Engineer: This site mixes exposed leucines, prolines and a tryptophan with polar side chains, so a binder has to cover greasy surface without leaving buried polar groups unpaired. The target is a DUF4325 domain-containing protein from Bacteroidota, and the binder is a nanobody.

Target sequence: MQPQEISIKALIGSPYATDANDGELLYRHLALHTAENRTVEVSFEGLELVTPAFTNASFGRLILEGGVEDFELLVREVGISTPWRALLVETKKNAQRQREERTLGEQ

Starting nanobody: QVQLVESGGGLVQAGGSLRLSCAASGNIRNVHIVGWYRQTPGSQRELVATILRLESSDAGNTNYVDSVKGRFTISGDNAKNTVYLQMSSLKPEDTAVYYCNLFQFDFGSNDDDQYWGQGTQVTVSS

Computed backbone of the complex, before any changes:
Amino acid sequence: MQPQEISIKALIGSPYATDANDGELLYRHLALHTAENRTVEVSFEGLELVTPAFTNASFGRLILEGGVEDFELLVREVGISTPWRALLVETKKNAQRQREERTLGEQ
Amino acid sequence: QVQLVESGGGLVQAGGSLRLSCAASGNIRNVHIVGWYRQTPGSQRELVATILRLESSDAGNTNYVDSVKGRFTISGDNAKNTVYLQMSSLKPEDTAVYYCNLFQFDFGSNDDDQYWGQGTQVTVSS
Repeated sequence: MQPQEISIKALIGSPYATDANDGELLYRHLALHTAENRTVEVSFEGLELVTPAFTNASFGRLILEGGVEDFELLVREVGISTPWRALLVETKKNAQRQREERTLGEQ
Repeated sequence: QVQLVESGGGLVQAGGSLRLSCAASGNIRNVHIVGWYRQTPGSQRELVATILRLESSDAGNTNYVDSVKGRFTISGDNAKNTVYLQMSSLKPEDTAVYYCNLFQFDFGSNDDDQYWGQGTQVTVSS
């Protein structure tokens, strides 16, 4: 089965990916695929600004729920420029750290 | 908490250059985006250029809109908490009020702060 592709700009209707509500919208669309262990591509094409409010509520939330290893197997980011790639790397690292801290705090 | 002060605007002939400054003061987080926006009467503010800083020593990652690529350069001076917009090859179409914007945030939360400066007028005569 061919991987599904989601355009962030098309989904949120804006070149500004800066809002947690838009991040939750992306999360819900990605989760449809990842919950079924299916791959999905996410395009950053046409985005002019990206912030942690958006990436935490979308990519960060998936990593908190399922871990970075499963995320990297299922979600492929495409069309991403250097600044937003660097921001996303930090989002993923912080989400994985938070996931690990929650596990330790439960003990 | 954070205050932004723009300076360096003025009147310049087409083909000329100007350097805008955005001096930030207050509690500035290590992770932030500074953006230059511009606005003409009757229009919304539009993004011109951004610089993303991920660490206090980071030189920054820059991004530009197509209409200014090759003519404008955004840069930062961490020691002075100041961001610059070097504008070259200016055109009458670049005439606008230029605003500095700061988004600062924490990767561990959805909490971010946004601040605007008062603006500085750039007028490019033919």

How do they meet?

Analyst: The structures and binding effects here are all computed, so they are plausible estimates rather than measurements. Numbering is sequential along each chain, with no antibody scheme. Binder Ile33 in CDR1 and Phe103 in CDR3 rest on target Leu49. In CDR2, Leu52 covers target Pro83 and Leu87, while Leu54 meets target Ala86 and Glu90. In CDR3, Phe105 and Phe107 lie against target Pro52, and Phe107 and Ser109 make backbone hydrogen bonds to target Asn56.

Engineer: Taking that as the current lead, what does Ile33→Val + Phe107→Val do?

Analyst: Predicted affinity falls. Phe107 spans target Pro52, Leu87, Glu90, Thr91 and Asn94 in the lead, whereas the mutant has no reliable placement. Valine probably cannot fill that space, though shortening Ile33 may also cost packing.

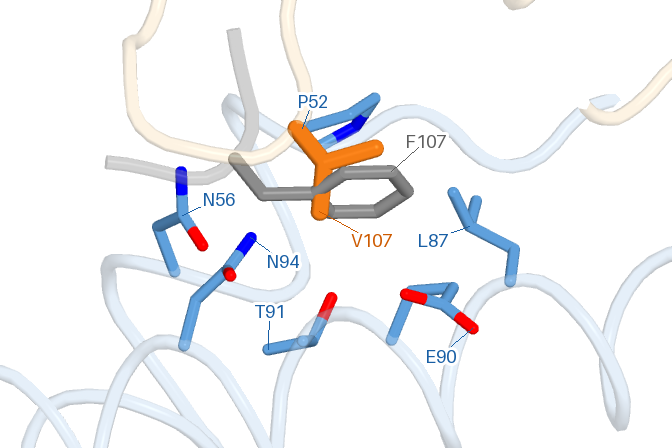
Phe107→Val beside target Pro52, Leu87 and Asn94, with the old side chain gray, the new one orange and target residues blue. Here and below, any dashes link polar atoms that lie close in one sampled model; the text counts only contacts that most of the models share.

Engineer: And Phe107→His + Asn110→Gln?

Analyst: This mutant is inferior by the score, and its position is uncertain. Histidine keeps a ring but is smaller and more polar, which may suit target Pro52 and Leu87 poorly. Asn110 only grazes the target, but its substitution could contribute.

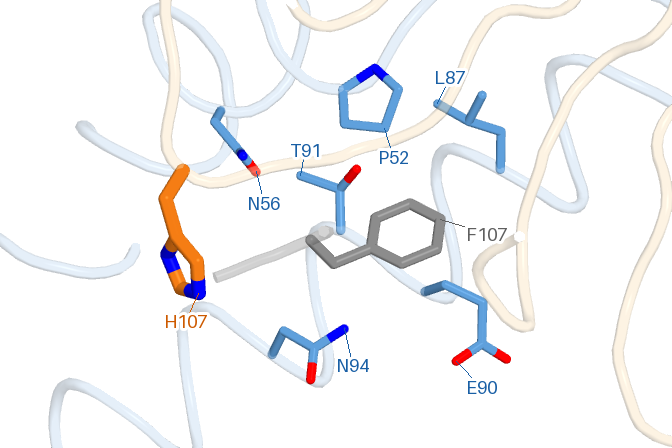
Phe107→His laid onto the earlier pose, near target Pro52, Leu87 and Thr91.

Engineer: What about Ser109→Ile + Asp112→Pro in CDR3?

Analyst: The modelled interface deteriorates. The bond from Ser109 to target Asn56 disappears, as does Asp112's light contact around target Thr51, and the nanobody shifts. Val31 gains target Glu90 and Phe103 gains target Thr51 and Pro52, but Ile33, Leu54 and Phe107 lose target Leu49, Ala86 and Pro52, respectively. Proline and branched isoleucine both restrict the backbone and may reshape the loop.

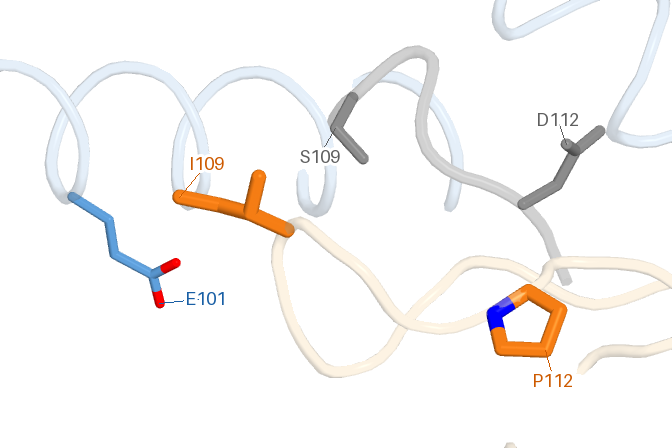
Ser109→Ile + Asp112→Pro, with the old binder laid onto the new pose and target Glu101 drawn.

Engineer: How does Leu52→Phe + Asp106→Ser + Asn110→Leu fare?

Analyst: It is predicted to be strongly deleterious, with no dependable binding arrangement. Asp106 and Asn110 only skim target Pro52 and Asn56 in the lead, while Leu52 sits against target Pro83 and Leu87. A ring might crowd that patch, but the three effects cannot be separated.

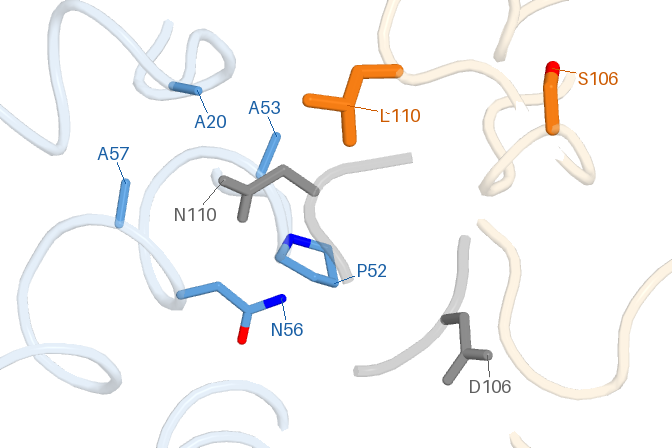
Asn110→Leu + Asp106→Ser laid onto the earlier pose, near target Pro52, Ala53 and Asn56.

Engineer: What happens with Leu54→Asp + Ser109→Ile?

Analyst: Predicted affinity falls steeply, and the mutant cannot be placed with confidence. Aspartate puts a negative charge where leucine lies against target Ala86 and Glu90, so repulsion is plausible. Isoleucine may also disturb the backbone bond to target Asn56.

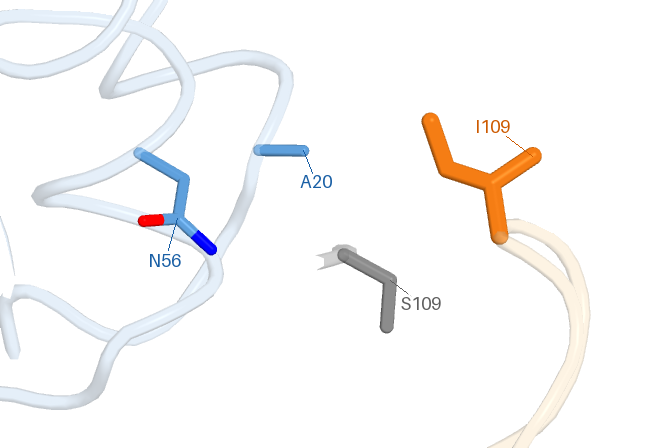
Ser109→Ile laid onto the earlier pose, beside target Ala20 and Asn56.

Engineer: Consider Ile33→Val + Leu54→Phe + Phe105→Leu.

Analyst: That mutant is far inferior by the score. Packing against target Leu49, Ala86, Glu90 and Pro52 is at stake across all three loops, and no trustworthy pose remains to show which substitution matters.

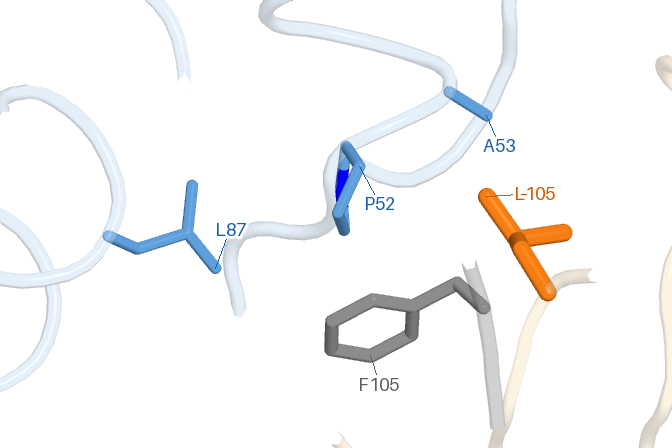
Phe105→Leu laid onto the earlier pose, near target Pro52, Ala53 and Leu87.

Engineer: What of Thr50→Tyr + Leu54→His + Ser109→Thr?

Analyst: The modelled interface deteriorates badly, leaving the new contacts uncertain. Thr50 in CDR2 just brushes target Leu49 and Trp84, and tyrosine may be too large there. Histidine also makes the contact with target Ala86 less hydrophobic, and threonine adds a branch near target Asn56.

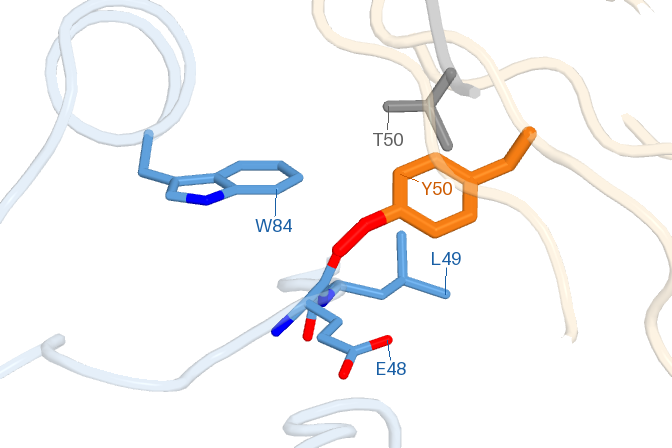
Thr50→Tyr beside target Glu48, Leu49 and Trp84.

Engineer: And His32→Tyr + Phe103→Ile + Phe105→Leu?

Analyst: Predicted affinity rises sharply, and this becomes the current lead. Position 32 makes no lasting contact before or after. Ile103 only grazes target Leu49 and Thr51, Leu105 keeps the packing on target Pro52, and Asp112 gains a hydrogen bond to target Thr51. Smaller side chains may let CDR3 settle better, although no single substitution can take the credit. Leu105 also appears in an earlier, much poorer mutant, so its companions matter.

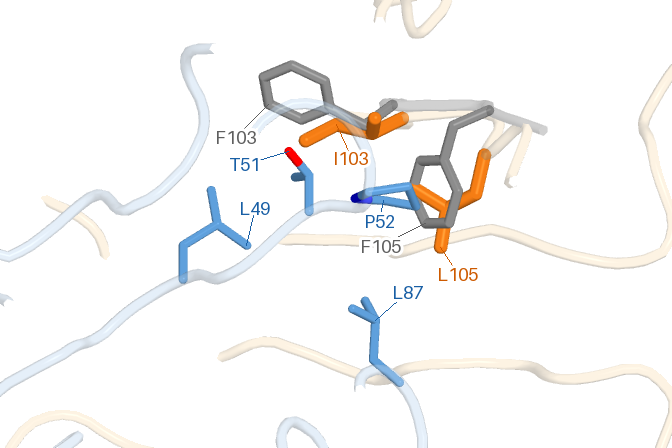
Phe105→Leu + Phe103→Ile beside target Leu49, Thr51, Pro52 and Leu87.

Engineer: From there, what does Asn30→Lys + Leu105→Phe do?

Analyst: It is predicted to be deleterious. Position 30 in CDR1 stays off the target. The restored ring covers target Thr51 as well as Pro52, but Asp112 loses its bond to that threonine. This suggests that leucine leaves room for a polar contact worth more than the extra packing.

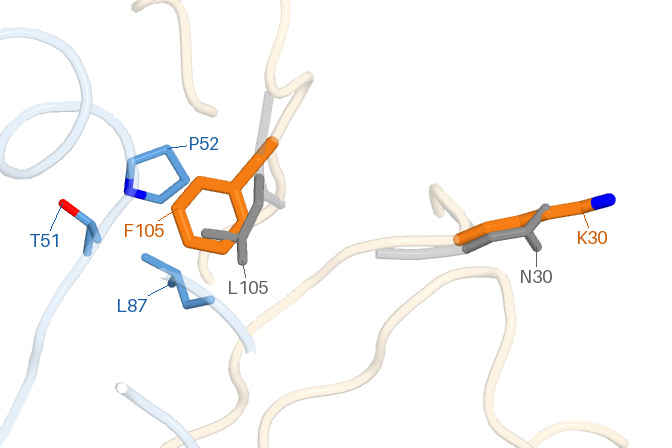
Leu105→Phe + Asn30→Lys, with target Thr51, Pro52 and Leu87.

Engineer: How about Leu52→Phe + Asp112→Asn?

Analyst: By the score, it is much inferior. Phe52 still covers target Pro83 and Leu87, and Asn112 keeps the bond to target Thr51 while adding one to the backbone of target Thr18. Ile33, however, loses the contact it has with target Trp84 in the lead. Added bulk or lost charge could matter, but the contacts hardly explain so large a drop.

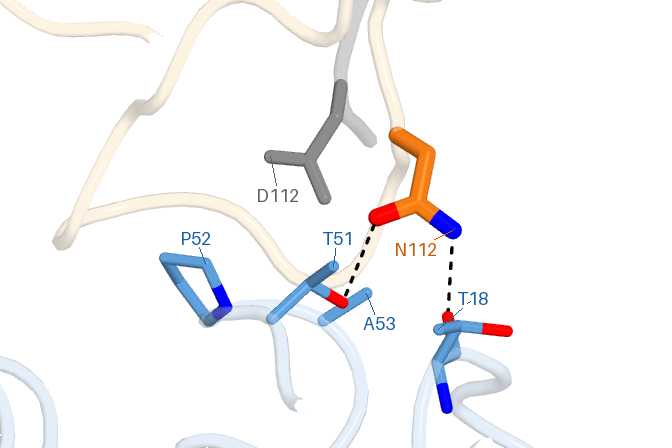
Asp112→Asn beside target Thr18, Thr51, Pro52 and Ala53.

Engineer: What follows from Val31→Asn + Ile103→Phe + Asp111→Glu?

Analyst: The combination is predicted to be neutral, so the lead stands. Phe103 rests on target Thr18, Leu49 and Thr51, Glu111 comes to brush target Ala53, and position 31 stays clear. Binder Ser56 also gains a hydrogen bond to target Glu90. Position 103 seems to accept either hydrophobic side chain.

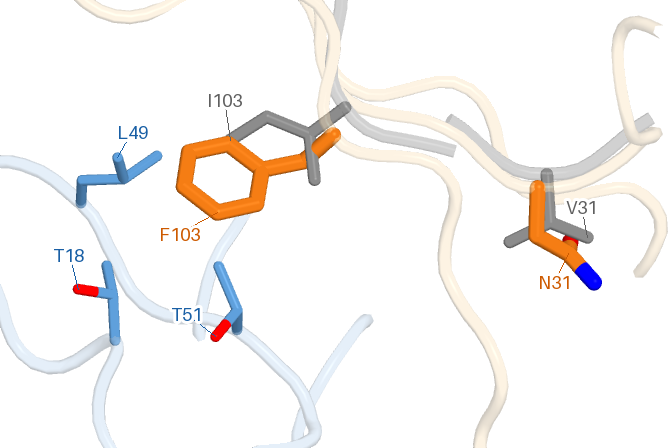
Ile103→Phe + Val31→Asn, with target Thr18, Leu49 and Thr51.

Engineer: And Asp58→Pro + Asp111→Ser?

Analyst: Predicted affinity is essentially unchanged, and the pair is not kept. Neither aspartate has a stable target contact, nor does Pro58 in CDR2. Ser111 skims target Ala53 and framework Asn63 reaches target Pro83, without evident benefit.

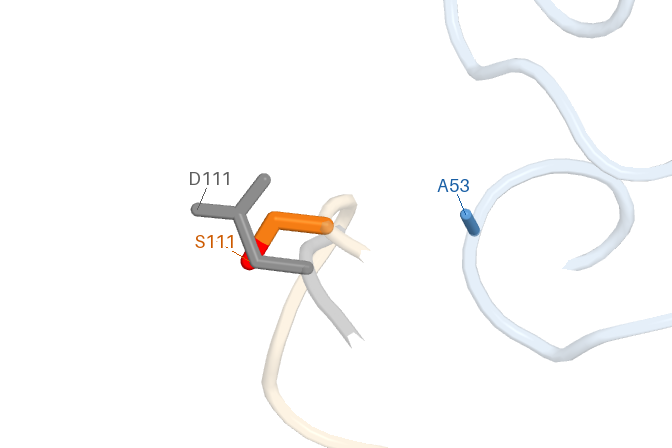
Asp111→Ser beside target Ala53.

Engineer: What does Leu52→Tyr + Ser109→Ile + Asp112→Val give?

Analyst: A severe deterioration of the modelled interface, with no credible placement. Valine cannot reproduce the aspartate's hydrogen bond to target Thr51. Tyrosine may crowd target Pro83 and Leu87, and isoleucine may strain the loop at target Asn56.

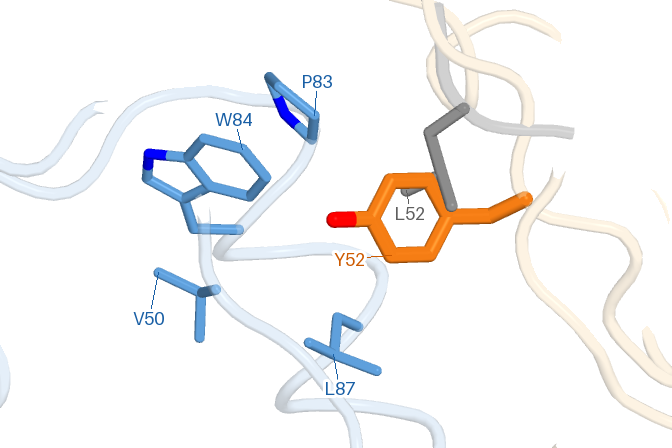
Leu52→Tyr beside target Val50, Pro83, Trp84 and Leu87.

Engineer: How does Thr50→Lys + Phe107→Leu + Asp112→Thr compare?

Analyst: Predicted affinity falls a long way, and the pose is unresolved. Leucine probably covers less of the surface between target Pro52 and Asn94 than the ring does, and threonine may not reach target Thr51. Lysine could in principle pair with target Glu48, which Thr50 grazes, but it also brings charge near hydrophobic target Leu49 and Trp84.

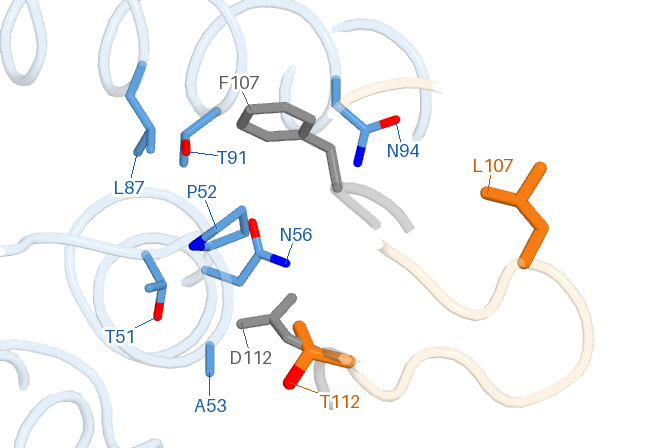
Phe107→Leu + Asp112→Thr laid onto the earlier pose, near target Thr51, Pro52, Leu87 and Asn94.

Engineer: Take Leu54→Phe + Asp106→Tyr + Asp112→Asn.

Analyst: It is predicted to be highly deleterious. Phe54 retains target Ala86 and Glu90, and Tyr106 remains marginal, as the aspartate is. Asn112 again bonds to target Thr51 and the Thr18 backbone, while Ile33 again loses target Trp84. That repetition casts suspicion on the shared Asp112→Asn, though it never appears alone.

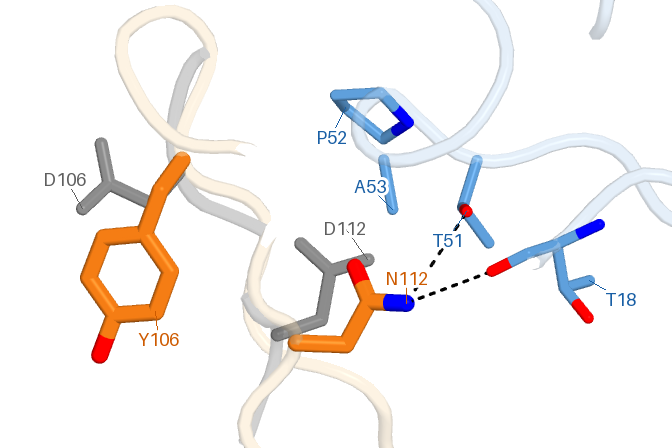
Asp112→Asn + Asp106→Tyr, with target Thr18, Thr51, Pro52 and Ala53.

Engineer: What about Arg29→Pro + Asp111→Ser?

Analyst: The modelled interface improves, making this the current lead. Position 29 has no persistent contact either way, and Ser111 adds only a light touch on target Ala53. Elsewhere, framework Asn63 gains a hydrogen bond to the backbone of target Glu48 and leans on target Trp84. Since Asp111→Ser is neutral alongside Asp58→Pro, Pro29 may be helping indirectly, perhaps by stiffening CDR1.

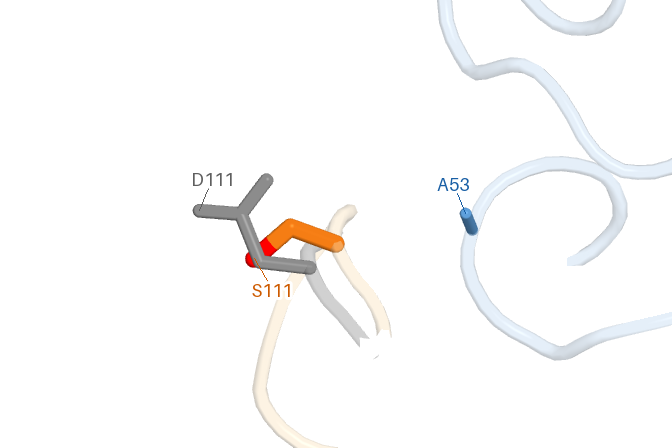
Asp111→Ser next to target Ala53.

Engineer: On that background, what does Ile103→Asp + Leu105→Phe do?

Analyst: The mutant is markedly inferior by the score and lacks a reliable pose. Ile103 sits against target Leu49 in the lead, where burying a carboxylate would probably be costly. The larger ring at target Pro52 may add to the loss.

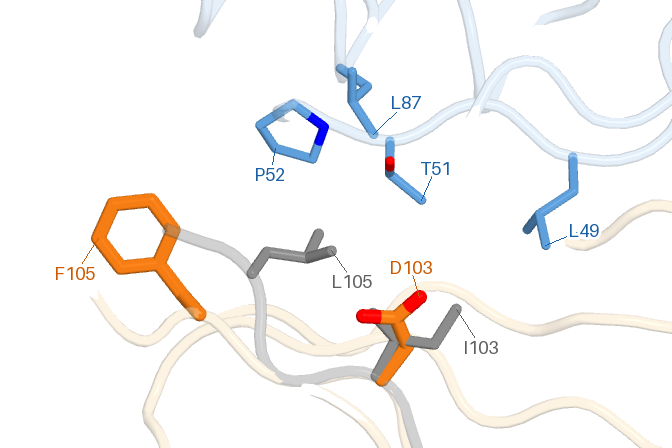
Leu105→Phe + Ile103→Asp laid onto the earlier pose, near target Leu49, Thr51 and Pro52.

Engineer: And Ser57→Glu + Asp113→Tyr?

Analyst: Predicted affinity holds about level, and the lead stays. Neither position, in CDR2 and CDR3 respectively, engages the target steadily before or after, which probably explains the tolerance.

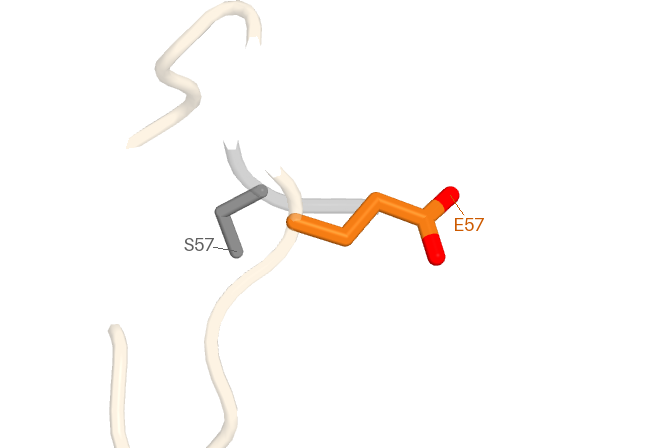
Ser57→Glu, with no target residue close enough to draw.

Engineer: What about Ser57→Glu + Asp106→Asn?

Analyst: This is predicted to be neutral and is not carried forward. Glu57 stays clear, and Asn106 skims target Pro52 and Asn56 just as aspartate does, so the charge at 106 appears dispensable.

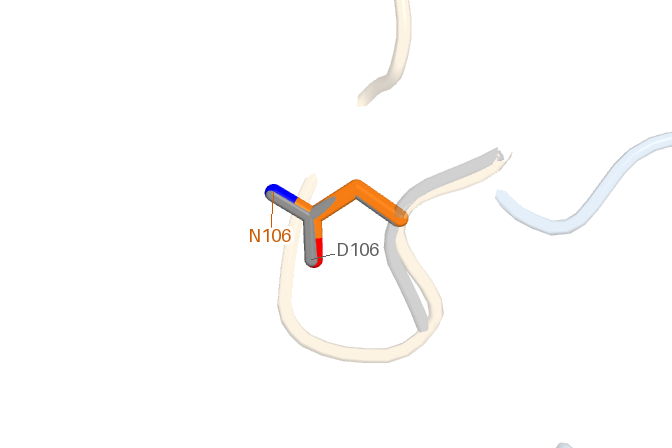
Asp106→Asn, with no target residue close enough to draw.

Engineer: Which design is best overall?

Analyst: The one carrying Arg29→Pro + His32→Tyr + Phe103→Ile + Phe105→Leu + Asp111→Ser. It is far superior to the start by the score, and its interface is predicted with confidence.

Final nanobody: QVQLVESGGGLVQAGGSLRLSCAASGNIPNVYIVGWYRQTPGSQRELVATILRLESSDAGNTNYVDSVKGRFTISGDNAKNTVYLQMSSLKPEDTAVYYCNLIQLDFGSNSDDQYWGQGTQVTVSS

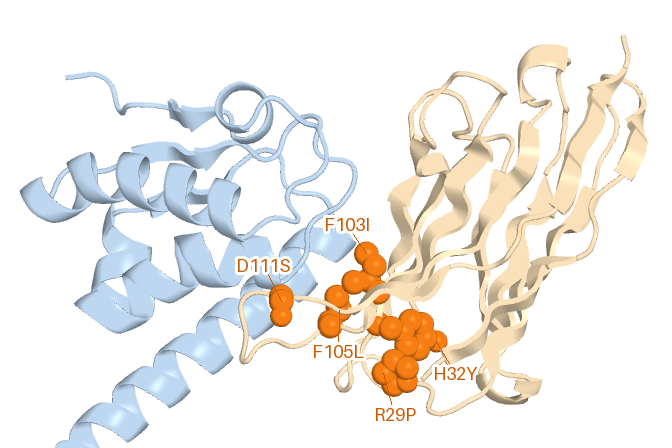
The whole final complex, with the target pale blue, the binder pale orange and side chains that differ from the start as orange spheres.

Engineer: So what does this target want from a binder?

Analyst: The predictions favor hydrophobic side chains of fitting size. That means phenylalanine at 107 across target Pro52, Leu87, Glu90, Thr91 and Asn94, leucine at 105 on target Pro52, and leucines at 52 and 54 along the target helix from Pro83 to Glu90. Target Leu49 is served by Ile33, which also reaches target Trp84, and by isoleucine or phenylalanine at 103.

Around that core they favor specific hydrogen bonds: Asp112 to target Thr51 and the Ala53 backbone, the backbones of Phe107 and a small Ser109 to target Asn56, and binder Ser56 to target Glu90. The framework takes part too, with binder Leu47, Asn63 and Val65 together covering target Tyr16, Glu48 and Trp84.

They disfavor mutants with a smaller residue at 107, rings at 52 or 54, aspartate at 54 or 103, long side chains at 50, branching at 109 or a replacement for Asp112. Those cautions are inferences, because the substitutions come in groups. Peripheral positions such as 57, 58, 111 and 113 appear freer to vary, and extra contacts alone are no guarantee of higher predicted affinity.